# Designing a nanobody against a TusC homolog

The target, Protein TusC homolog: MSKICIINTRPPYGSTAAKDALDTALVSASYDQDTSLLFLGDGIYQLMKGQQPEALPQKNPGAMFQALEMYGIENVLLCLEDMLDRGLQESDLTIPVQLLARKEIGGWLGQQDRVFNF

The starting nanobody: QVQLQESGGGLVQAGGSLRLSCTTSGLISSLKVVSWFRQAPGEEREFVGAIYLSVSYTDYADSVKGRFTISRDNAKNTFYLQMNSLKTEDTAVYYCAASTQIVGRNPEPYDYWGQGTQVTVSS

The two are predicted to dock like this:
Amino acid sequence: MSKICIINTRPPYGSTAAKDALDTALVSASYDQDTSLLFLGDGIYQLMKGQQPEALPQKNPGAMFQALEMYGIENVLLCLEDMLDRGLQESDLTIPVQLLARKEIGGWLGQQDRVFNF
Amino acid sequence: QVQLQESGGGLVQAGGSLRLSCTTSGLISSLKVVSWFRQAPGEEREFVGAIYLSVSYTDYADSVKGRFTISRDNAKNTFYLQMNSLKTEDTAVYYCAASTQIVGRNPEPYDYWGQGTQVTVSS
């Protein structure tokens, strides 16, 4: 069983990076890979309540959360320092996450078989 | 419900040291962060430092970095603020605060507060 990490570094708008990262994670999970999402830097804005590129209420505001649940992706990780540097707190996020200190991230990534950076 | 009680404040000469304690009780297993704030007369409440309980990270305000250290004693449910190389500018009422959520340096999201302990640094 391969351990796959999809790193998200870019915001939810201004490119296709966030969509491409999510699509890659869902495909990986559909092939029974142990798939994790890691949010760093501006990628953290993808998880904020109210940070939808499309207009509400035309889209399900919890669509990412529902997709992750449907595909059985339970490992969603976020850099604590990056969140705090942006003035965000845990209650600002749309889904539950596991927090890592910046110094822990390298070791955690070392446990992955493949890492894809978006 | 969580209760916080600060102790250890007092009068100290500049250059001296002082250790504050924050004793916690009640439903403390749900706490994710314990922080220290301070407030001088006529000033806004200022962040001093935070210890994150589920993550290995301690944060400090730039004004105290290198001089102050936060630690904990799990057996006594107590958090410490060790203050070294004290300056007259460190004079304030010191508060411990806690939250069941990961929160940052702003005081508003903190759920639980102690009553404060006065620290006075004389020249």
């Amino acid at each position: 069983m391969s351990k796959i990490c999809i790193i998200n570094t870019r915001p939810p708008y201004g490119s296709t990076a966030a969509k491409d990262a999510l699509d890659t994670a869902l495909v990986s999970a559909s092939y029974d890979q142990d798939t994790s999402l890691l949010f760093l830097g501006d990628g953290i804005y993808q998880l904020m309540k109210g940070q939808q590129p499309e207009a509400l209420p035309q889209k399900n505001p919890g669509a990412m959360f529902q997709a992750l649940e449907m595909y059985g992706i339970e490992n969603v990780l976020l850099c604590l320092e990056d969140m705090l540097d942006r003035g965000l707190q845990e209650s600002d996020l749309t889904i539950p996450v596991q927090l890592l200190a910046r110094k822990e991230i390298g070791g955690w990534l070392g446990q992955q078989d493949r890492v894809f950076n978006f | 419900q969580v209760q916080l009680q600060e102790s250890g404040g007092g009068l100290v000469q500049a250059g001296g040291s002082l250790r504050l304690s924050c004793t916690t009780s009640g439903l403390i297993s749900s706490l994710k962060v314990v922080s220290w704030f301070r407030q001088a007369p006529g000033e806004e409440r200022e962040f001093v430092g935070a210890i994150y309980l589920s993550v290995s990270y301690t944060d400090y305000a730039d004004s105290v970095k290198g001089r102050f250290t936060i630690s904990r004693d799990n057996a006594k449910n107590t958090f410490y603020l060790q203050m070294n190389s004290l300056k007259t500018e460190d004079t304030a009422v010191y508060y411990c605060a806690a939250s069941t959520q990961i929160v940052g340096r702003n005081p508003e999201p903190y759920d639980y507060w102690g009553q404060g302990t006065q620290v006075t640094v004389s020249s």

The site has a hydrophobic patch, formed by target L80, M83, L84, L99 and A101, and a polar stretch, target Q89, E90 and S91. Target E81 and K103 add further charges. The binder's CDR2 loop rests on the patch, CDR1 reaches target E90, and CDR3 spans both regions. Residues are numbered sequentially along each chain, not by an antibody scheme.

All structures and binding outcomes here are computed predictions, not measurements. Each mutant is built on the running best, initially the starting nanobody, and compared with it.

## CDR3 and CDR1 around target E90

Binder S56 hydrogen-bonds to target K103, while binder I102 lies against target M83, E90 and L99 and forms backbone hydrogen bonds with E90. Would S56→Y + I102→L be predicted to bind more weakly than the running best, or more strongly?

Far more weakly, most likely. The mutant cannot be placed reliably on the target, so no contacts explain the drop. Tyrosine's bulk or leucine's different branching may spoil the fit.

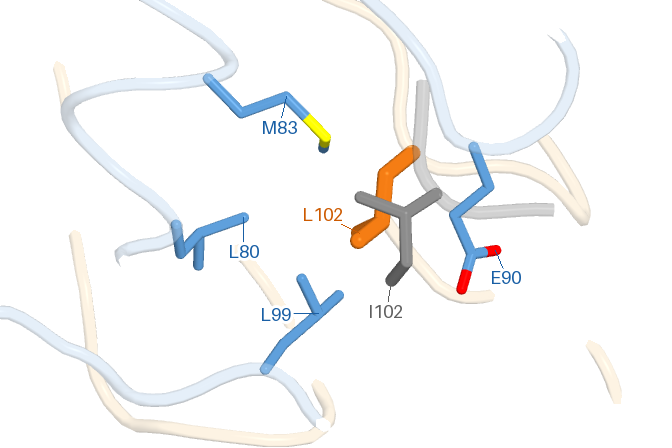
Binder I102→L near target L80, M83, E90 and L99, with the old side chain gray, the new one orange and target residues blue. Only one of the repeated predictions is pictured each time, with dashes for its possible hydrogen bonds; the discussion ignores those that don't recur across predictions.

Binder K32 forms a salt bridge with target E90, and binder V103 rests against target Q89. Does K32→P + V103→L compromise binding?

Yes, severely, in the prediction, which yields no dependable binding position. Proline cannot form the salt bridge and constrains the backbone, a plausible cause, though the larger leucine may contribute.

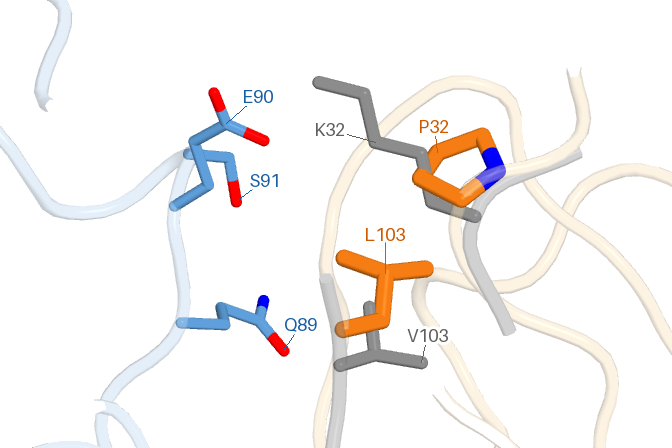
Binder K32→P + V103→L with target Q89, E90 and S91.

Binder Q101 hydrogen-bonds to target S91, next to binder I102 and its hold on target M83, E90 and L99. What happens with Q101→Y + I102→Y?

Predicted binding deteriorates. Binder Y101 only grazes target Q89 and S91. Binder Y102 adds target L80 to its contacts but loses the backbone bonds. The binder also loses its bond to target K103 and its packing against Q89, suggesting that the rings displace it.

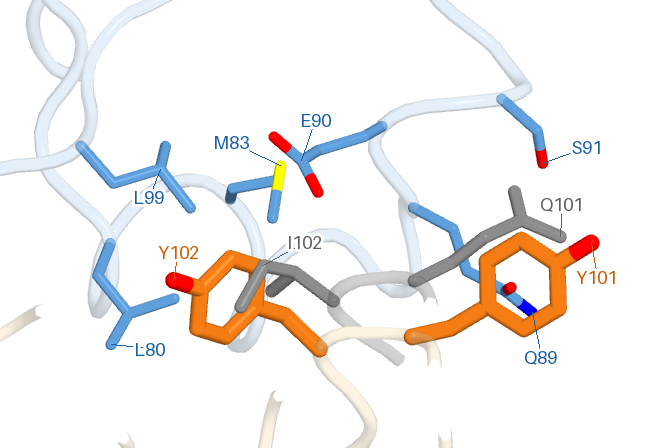
Binder Q101→Y + I102→Y with target L80, M83, Q89, E90, S91 and L99.

## The loops facing target E81, Q89 and K103

Binder S56 bonds to target K103, and binder V103 leans on target Q89. Is S56→Y + V103→N a stronger binder than the running best?

No, it is predicted to be weaker. Binder Y56 merely brushes target K103, binder N103 skims target L84 and Q89, and binder Q101 loses its bond to target S91. Polarity alone seems insufficient to engage target Q89.

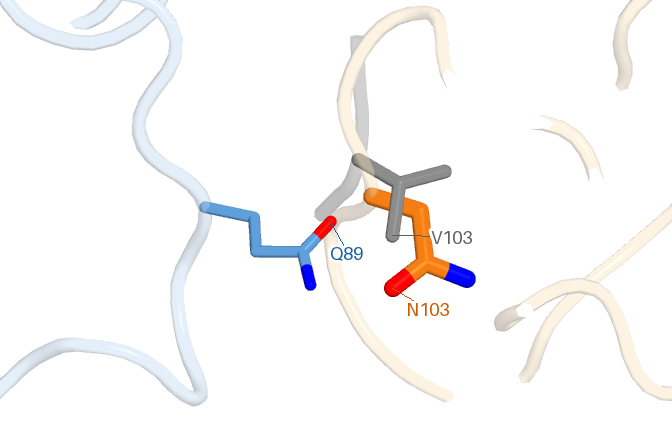
Binder V103→N beside target Q89.

Binder Y57 covers target L80 and E81, while binder G104 just reaches target L84. With Y57→S + G104→A, would the binder hold on more firmly?

No, less firmly, by prediction. Binder S57 makes only faint contact with target E81 and A101, and binder S56 loses its bond to target K103. Binder A104 meets target G87 and binder R105 gains a salt bridge with target D85, but these may not repay the loss of a broad aromatic surface.

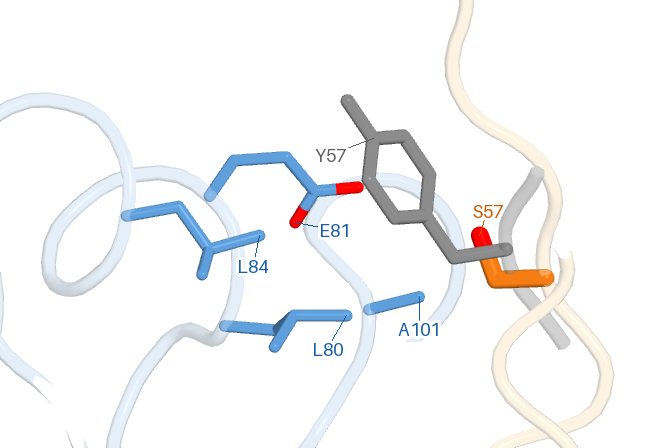
Binder Y57→S with target L80, E81, L84 and A101.

Would S56→Q + V103→T, replacing the binder's hydrogen-bond partner for target K103 and its nonpolar contact with target Q89, be expected to bind more weakly or more strongly?

More strongly, most likely, and both mutations enter the running best. Binder Q56 hardly reaches target K103, but binder T103 keeps the contact with target Q89 and adds a hydrogen bond. Binder Q101 also gains contact with target Q89 and a bond to the S91 backbone. Threonine may suit this spot because it has valine's shape plus a hydroxyl for glutamine's amide, though its contribution is not isolated.

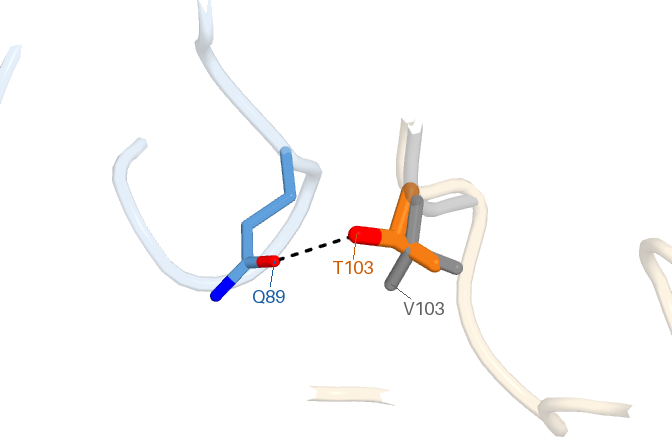
Binder V103→T beside target Q89.

## The hydrophobic patch and neighboring E90

Binder I102 touches target M83, E90 and L99, with backbone bonds to E90, and binder P109 sits against target Q89. Does I102→V + P109→N compromise binding?

No, it is a predicted improvement, and both mutations are carried forward. Binder V102 and N109 keep their predecessors' interactions, so the contacts do not explain the gain. Isoleucine's extra carbon appears dispensable.

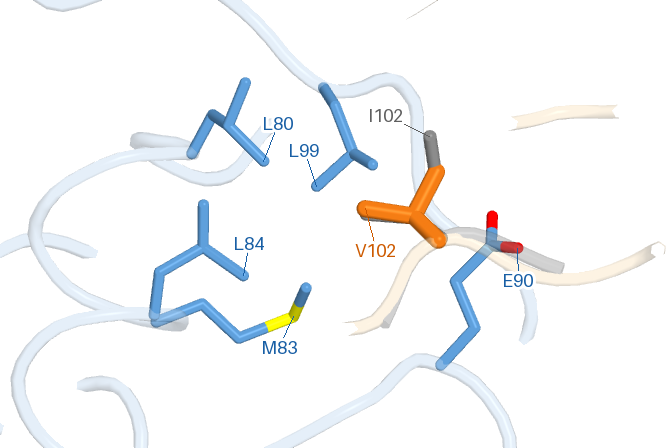
Binder I102→V with target L80, M83, L84, E90 and L99.

Binder K32 pairs with target E90, and binder V55 nestles among target L80, L99 and A101. What happens with K32→Y + V55→L?

Binding probably deteriorates sharply, and the modelled complex is too uncertain to read. Tyrosine removes the positive charge facing the glutamate, while leucine may crowd a space that suits valine.

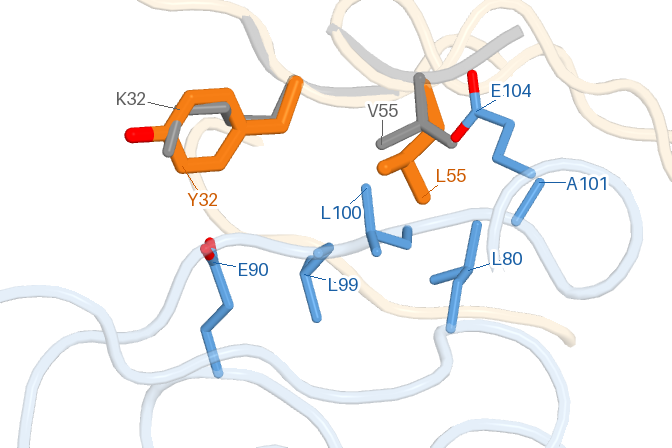
Binder K32→Y + V55→L, laid onto the earlier design's pose, with target L80, E90, L99, L100, A101 and E104.

Binder Y52 lies across target L80 and L84, while binder K32 supplies the salt bridge to target E90. Is K32→A + Y52→W a stronger binder?

No, it is expected to be much weaker, with no trustworthy placement on the target. This again fits a need for the salt bridge, although tryptophan could also be too wide.

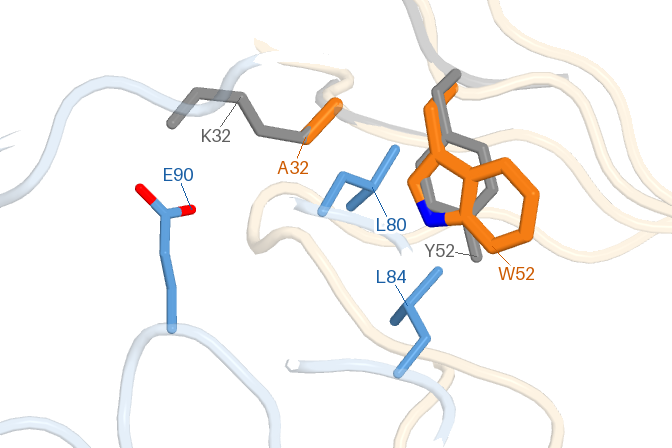
Binder K32→A + Y52→W with target L80, L84 and E90.

## CDR2 and the polar stretch from target Q89 to S91

Binder Y57 rests on target L80 and E81, and binder T103 both touches and hydrogen-bonds to target Q89. Would Y57→F + T103→S hold the target more firmly?

No, far less firmly, according to the prediction. Binder F57 keeps the ring's contacts and adds target L84, but binder S103 loses the hydrogen bond and only skims target L84 and Q89. Threonine's methyl group may provide packing and help aim its hydroxyl.

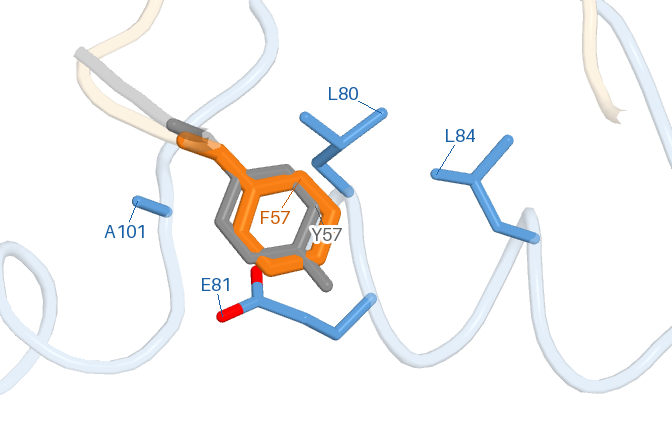
Binder Y57→F with target L80, E81, L84 and A101.

Binder Q56 lightly touches target A101 and K103. Binder Q101 lies against target Q89 and S91, bonding to S91 and to the E90 and S91 backbone. Is Q56→K + Q101→Y predicted to bind more weakly or more strongly?

Much more weakly, most likely. Binder K56 only grazes target A101, K103 and E104. Binder Y101 contacts target S91 without the hydrogen bonds, and binder V55 slips off target L80 and A101. A rigid ring seems a poor substitute for an amide that can both donate and accept hydrogen bonds.

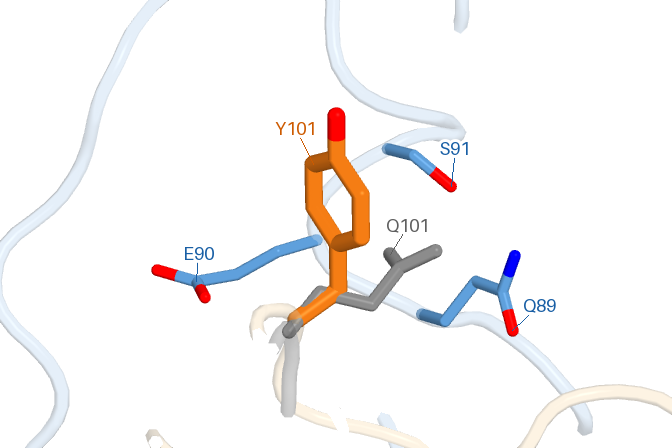
Binder Q101→Y with target Q89, E90 and S91.

## The backbone pairing and salt bridge at target E90

Binder V102 touches target M83, E90 and L99 and pairs backbones with E90, while binder N109 contacts target Q89. Does V102→L + N109→L compromise binding?

Yes, the computed loss is large, and no reliable arrangement emerges. Both mutants with leucine at binder 102 fare this way, hinting that the position prefers branching next to the backbone, though each carries a second mutation.

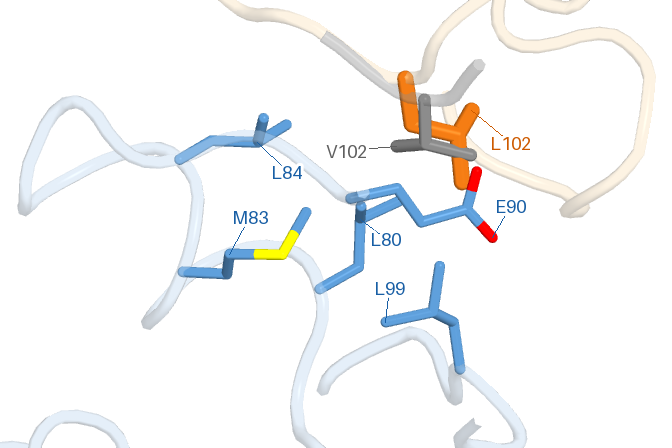
Binder V102→L with target L80, M83, L84, E90 and L99.

What happens with Y52→N + N109→K, which replaces the binder's ring on target L80 and L84 and its amide beside target Q89?

Binding is expected to deteriorate greatly. Binder K109 still contacts target Q89, but binder N52 scarcely reaches target L80, and binder V102 loses its backbone pairing with target E90. A small polar residue covers leucines poorly, which may unsettle the wider interface.

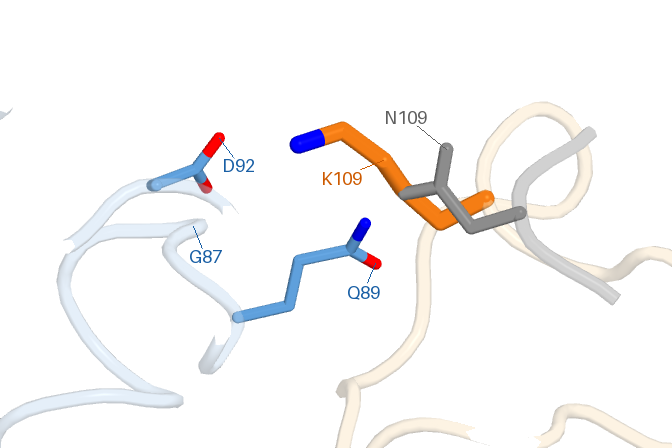
Binder N109→K with target G87, Q89 and D92.

Binder K32 bridges to target E90, whereas binder Q56 only brushes target A101 and K103. Is K32→A + Q56→N a stronger binder?

No, it is predicted to be far weaker, and its placement is uncertain. Since the mutation at binder 56 is conservative and peripheral, the missing salt bridge is the likelier cause.

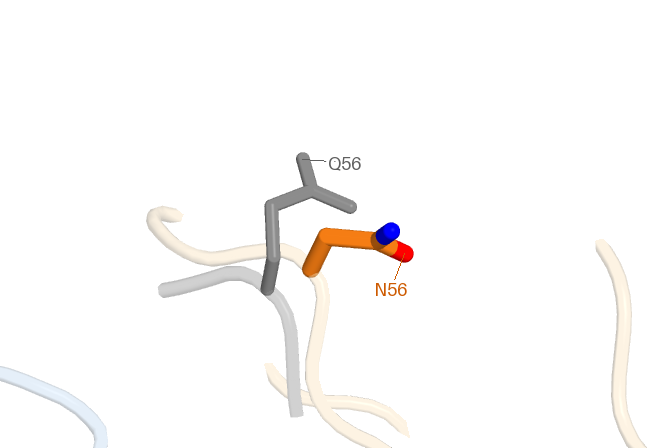
Binder Q56→N, laid onto the earlier design's pose, with no target residue close enough to be drawn.

## The loops around target L80 and Q89

Binder V55 sits among target L80, L99 and A101, and binder T103 hydrogen-bonds to target Q89. With V55→F + T103→V, would the binder hold on more firmly?

No, far less firmly, as modelled. Binder F55 adds contact with target L100, and binder V103 touches target Q89 without the hydrogen bond. Binder Q101 loses its contact with target Q89 and its bonds to S91. Extra hydrophobic contact apparently cannot offset the disrupted polar network.

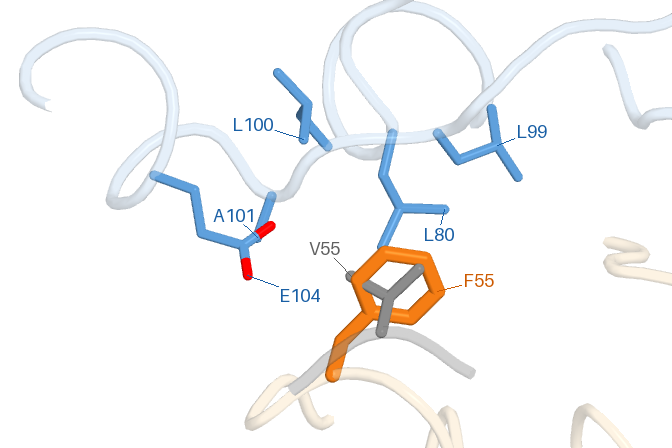
Binder V55→F with target L80, L99, L100, A101 and E104.

Binder Y57 covers target L80 and E81, while binder Q101 touches target Q89 and hydrogen-bonds to E90 and S91. Does Y57→F + Q101→N compromise binding?

No, predicted binding improves, and both mutations join the running best. Binder F57 keeps the ring's contacts. Binder N101 retains the hydrogen bonds and adds one to target Q89, so the shorter amide may fit better. The gain comes even though binder V102 loses contact with target M83 and a bond to E90, keeping the backbone pairing, and binder N109 leaves target Q89. With F57 tolerated here, T103→S looks the likelier cause of the drop with Y57→F + T103→S.

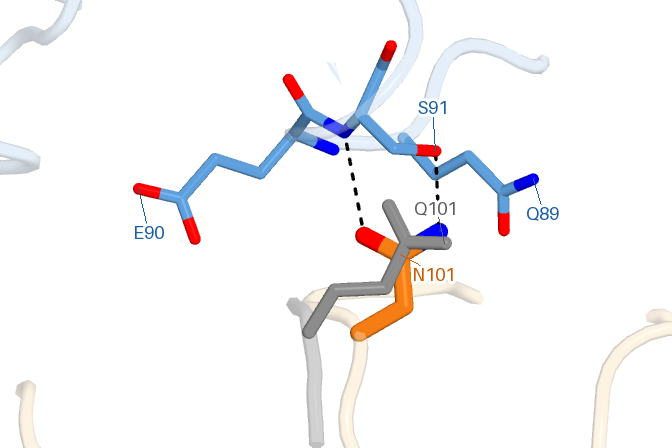
Binder Q101→N with target Q89, E90 and S91.

Binder V55 contacts target L80, L99 and A101, and binder V102 holds target E90 and L99. What happens with V55→T + V102→F?

Predicted binding falls steeply, with no credible complex to inspect. Threonine brings a hydroxyl into nonpolar surroundings, and phenylalanine may be too bulky to allow the backbone pairing.

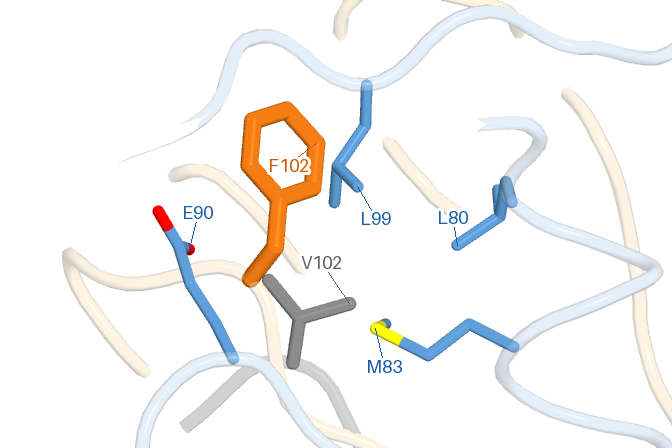
Binder V102→F with target L80, M83, E90 and L99.

Binder Y52 lies on target L80 and L84, and binder F57 on target L80 and E81. Is Y52→R + F57→M a stronger binder?

No, it is computed to be much weaker, and where it sits is unresolved. Replacing both rings with flexible chains, one of them charged, plausibly leaves the hydrophobic patch poorly covered.

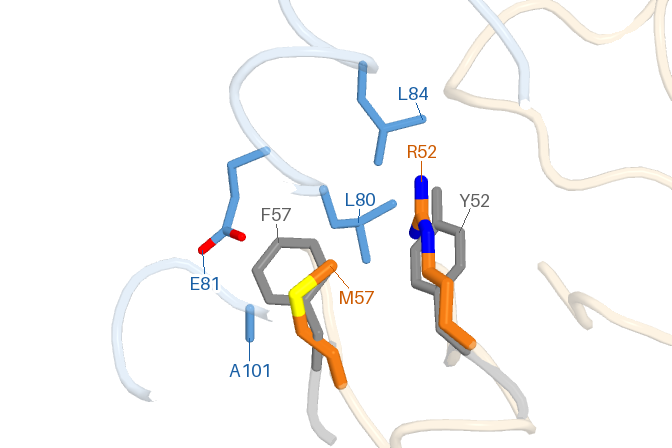
Binder Y52→R + F57→M, laid onto the earlier design's pose, with target L80, E81, L84 and A101.

## The whole interface

The best design overall carries S56→Q + Y57→F + Q101→N + I102→V + V103→T + P109→N. It is predicted to bind far better than the start, with a confidently modelled interface.

Its sequence: QVQLQESGGGLVQAGGSLRLSCTTSGLISSLKVVSWFRQAPGEEREFVGAIYLSVQFTDYADSVKGRFTISRDNAKNTFYLQMNSLKTEDTAVYYCAASTNVTGRNPENYDYWGQGTQVTVSS

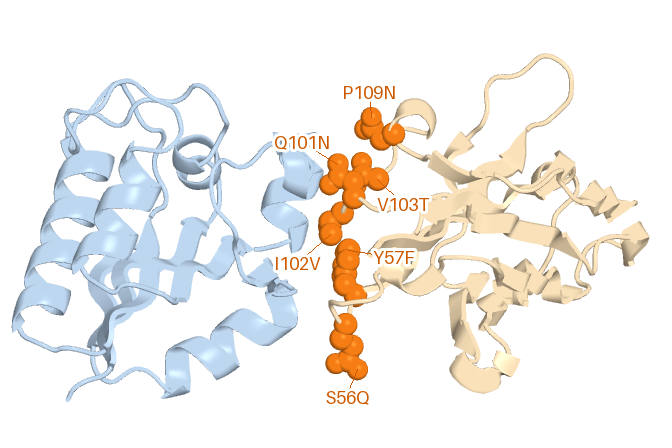
The final complex, with the target pale blue, the binder pale orange and side chains that differ from the start as orange spheres.

Because every mutant carries two mutations, preferences at single positions are inferences. Over the target's hydrophobic patch, the predictions favor single aromatic rings at binder 52 and 57 and a compact valine at 55. At target E90, they favor a positive charge from binder K32 and a small branched residue at binder 102 that preserves the backbone pairing. Along target Q89 to S91, they favor short hydrogen-bonding side chains, binder N101 and T103. Binder 56 and 109 end up peripheral.

The predictions argue against removing the binder's lysine at 32, trading its rings at 52 or 57 for nonaromatic residues, enlarging 55, 101 or 102, or trimming 103 to serine. On this target they reward a close fit with intact hydrogen bonds over added bulk.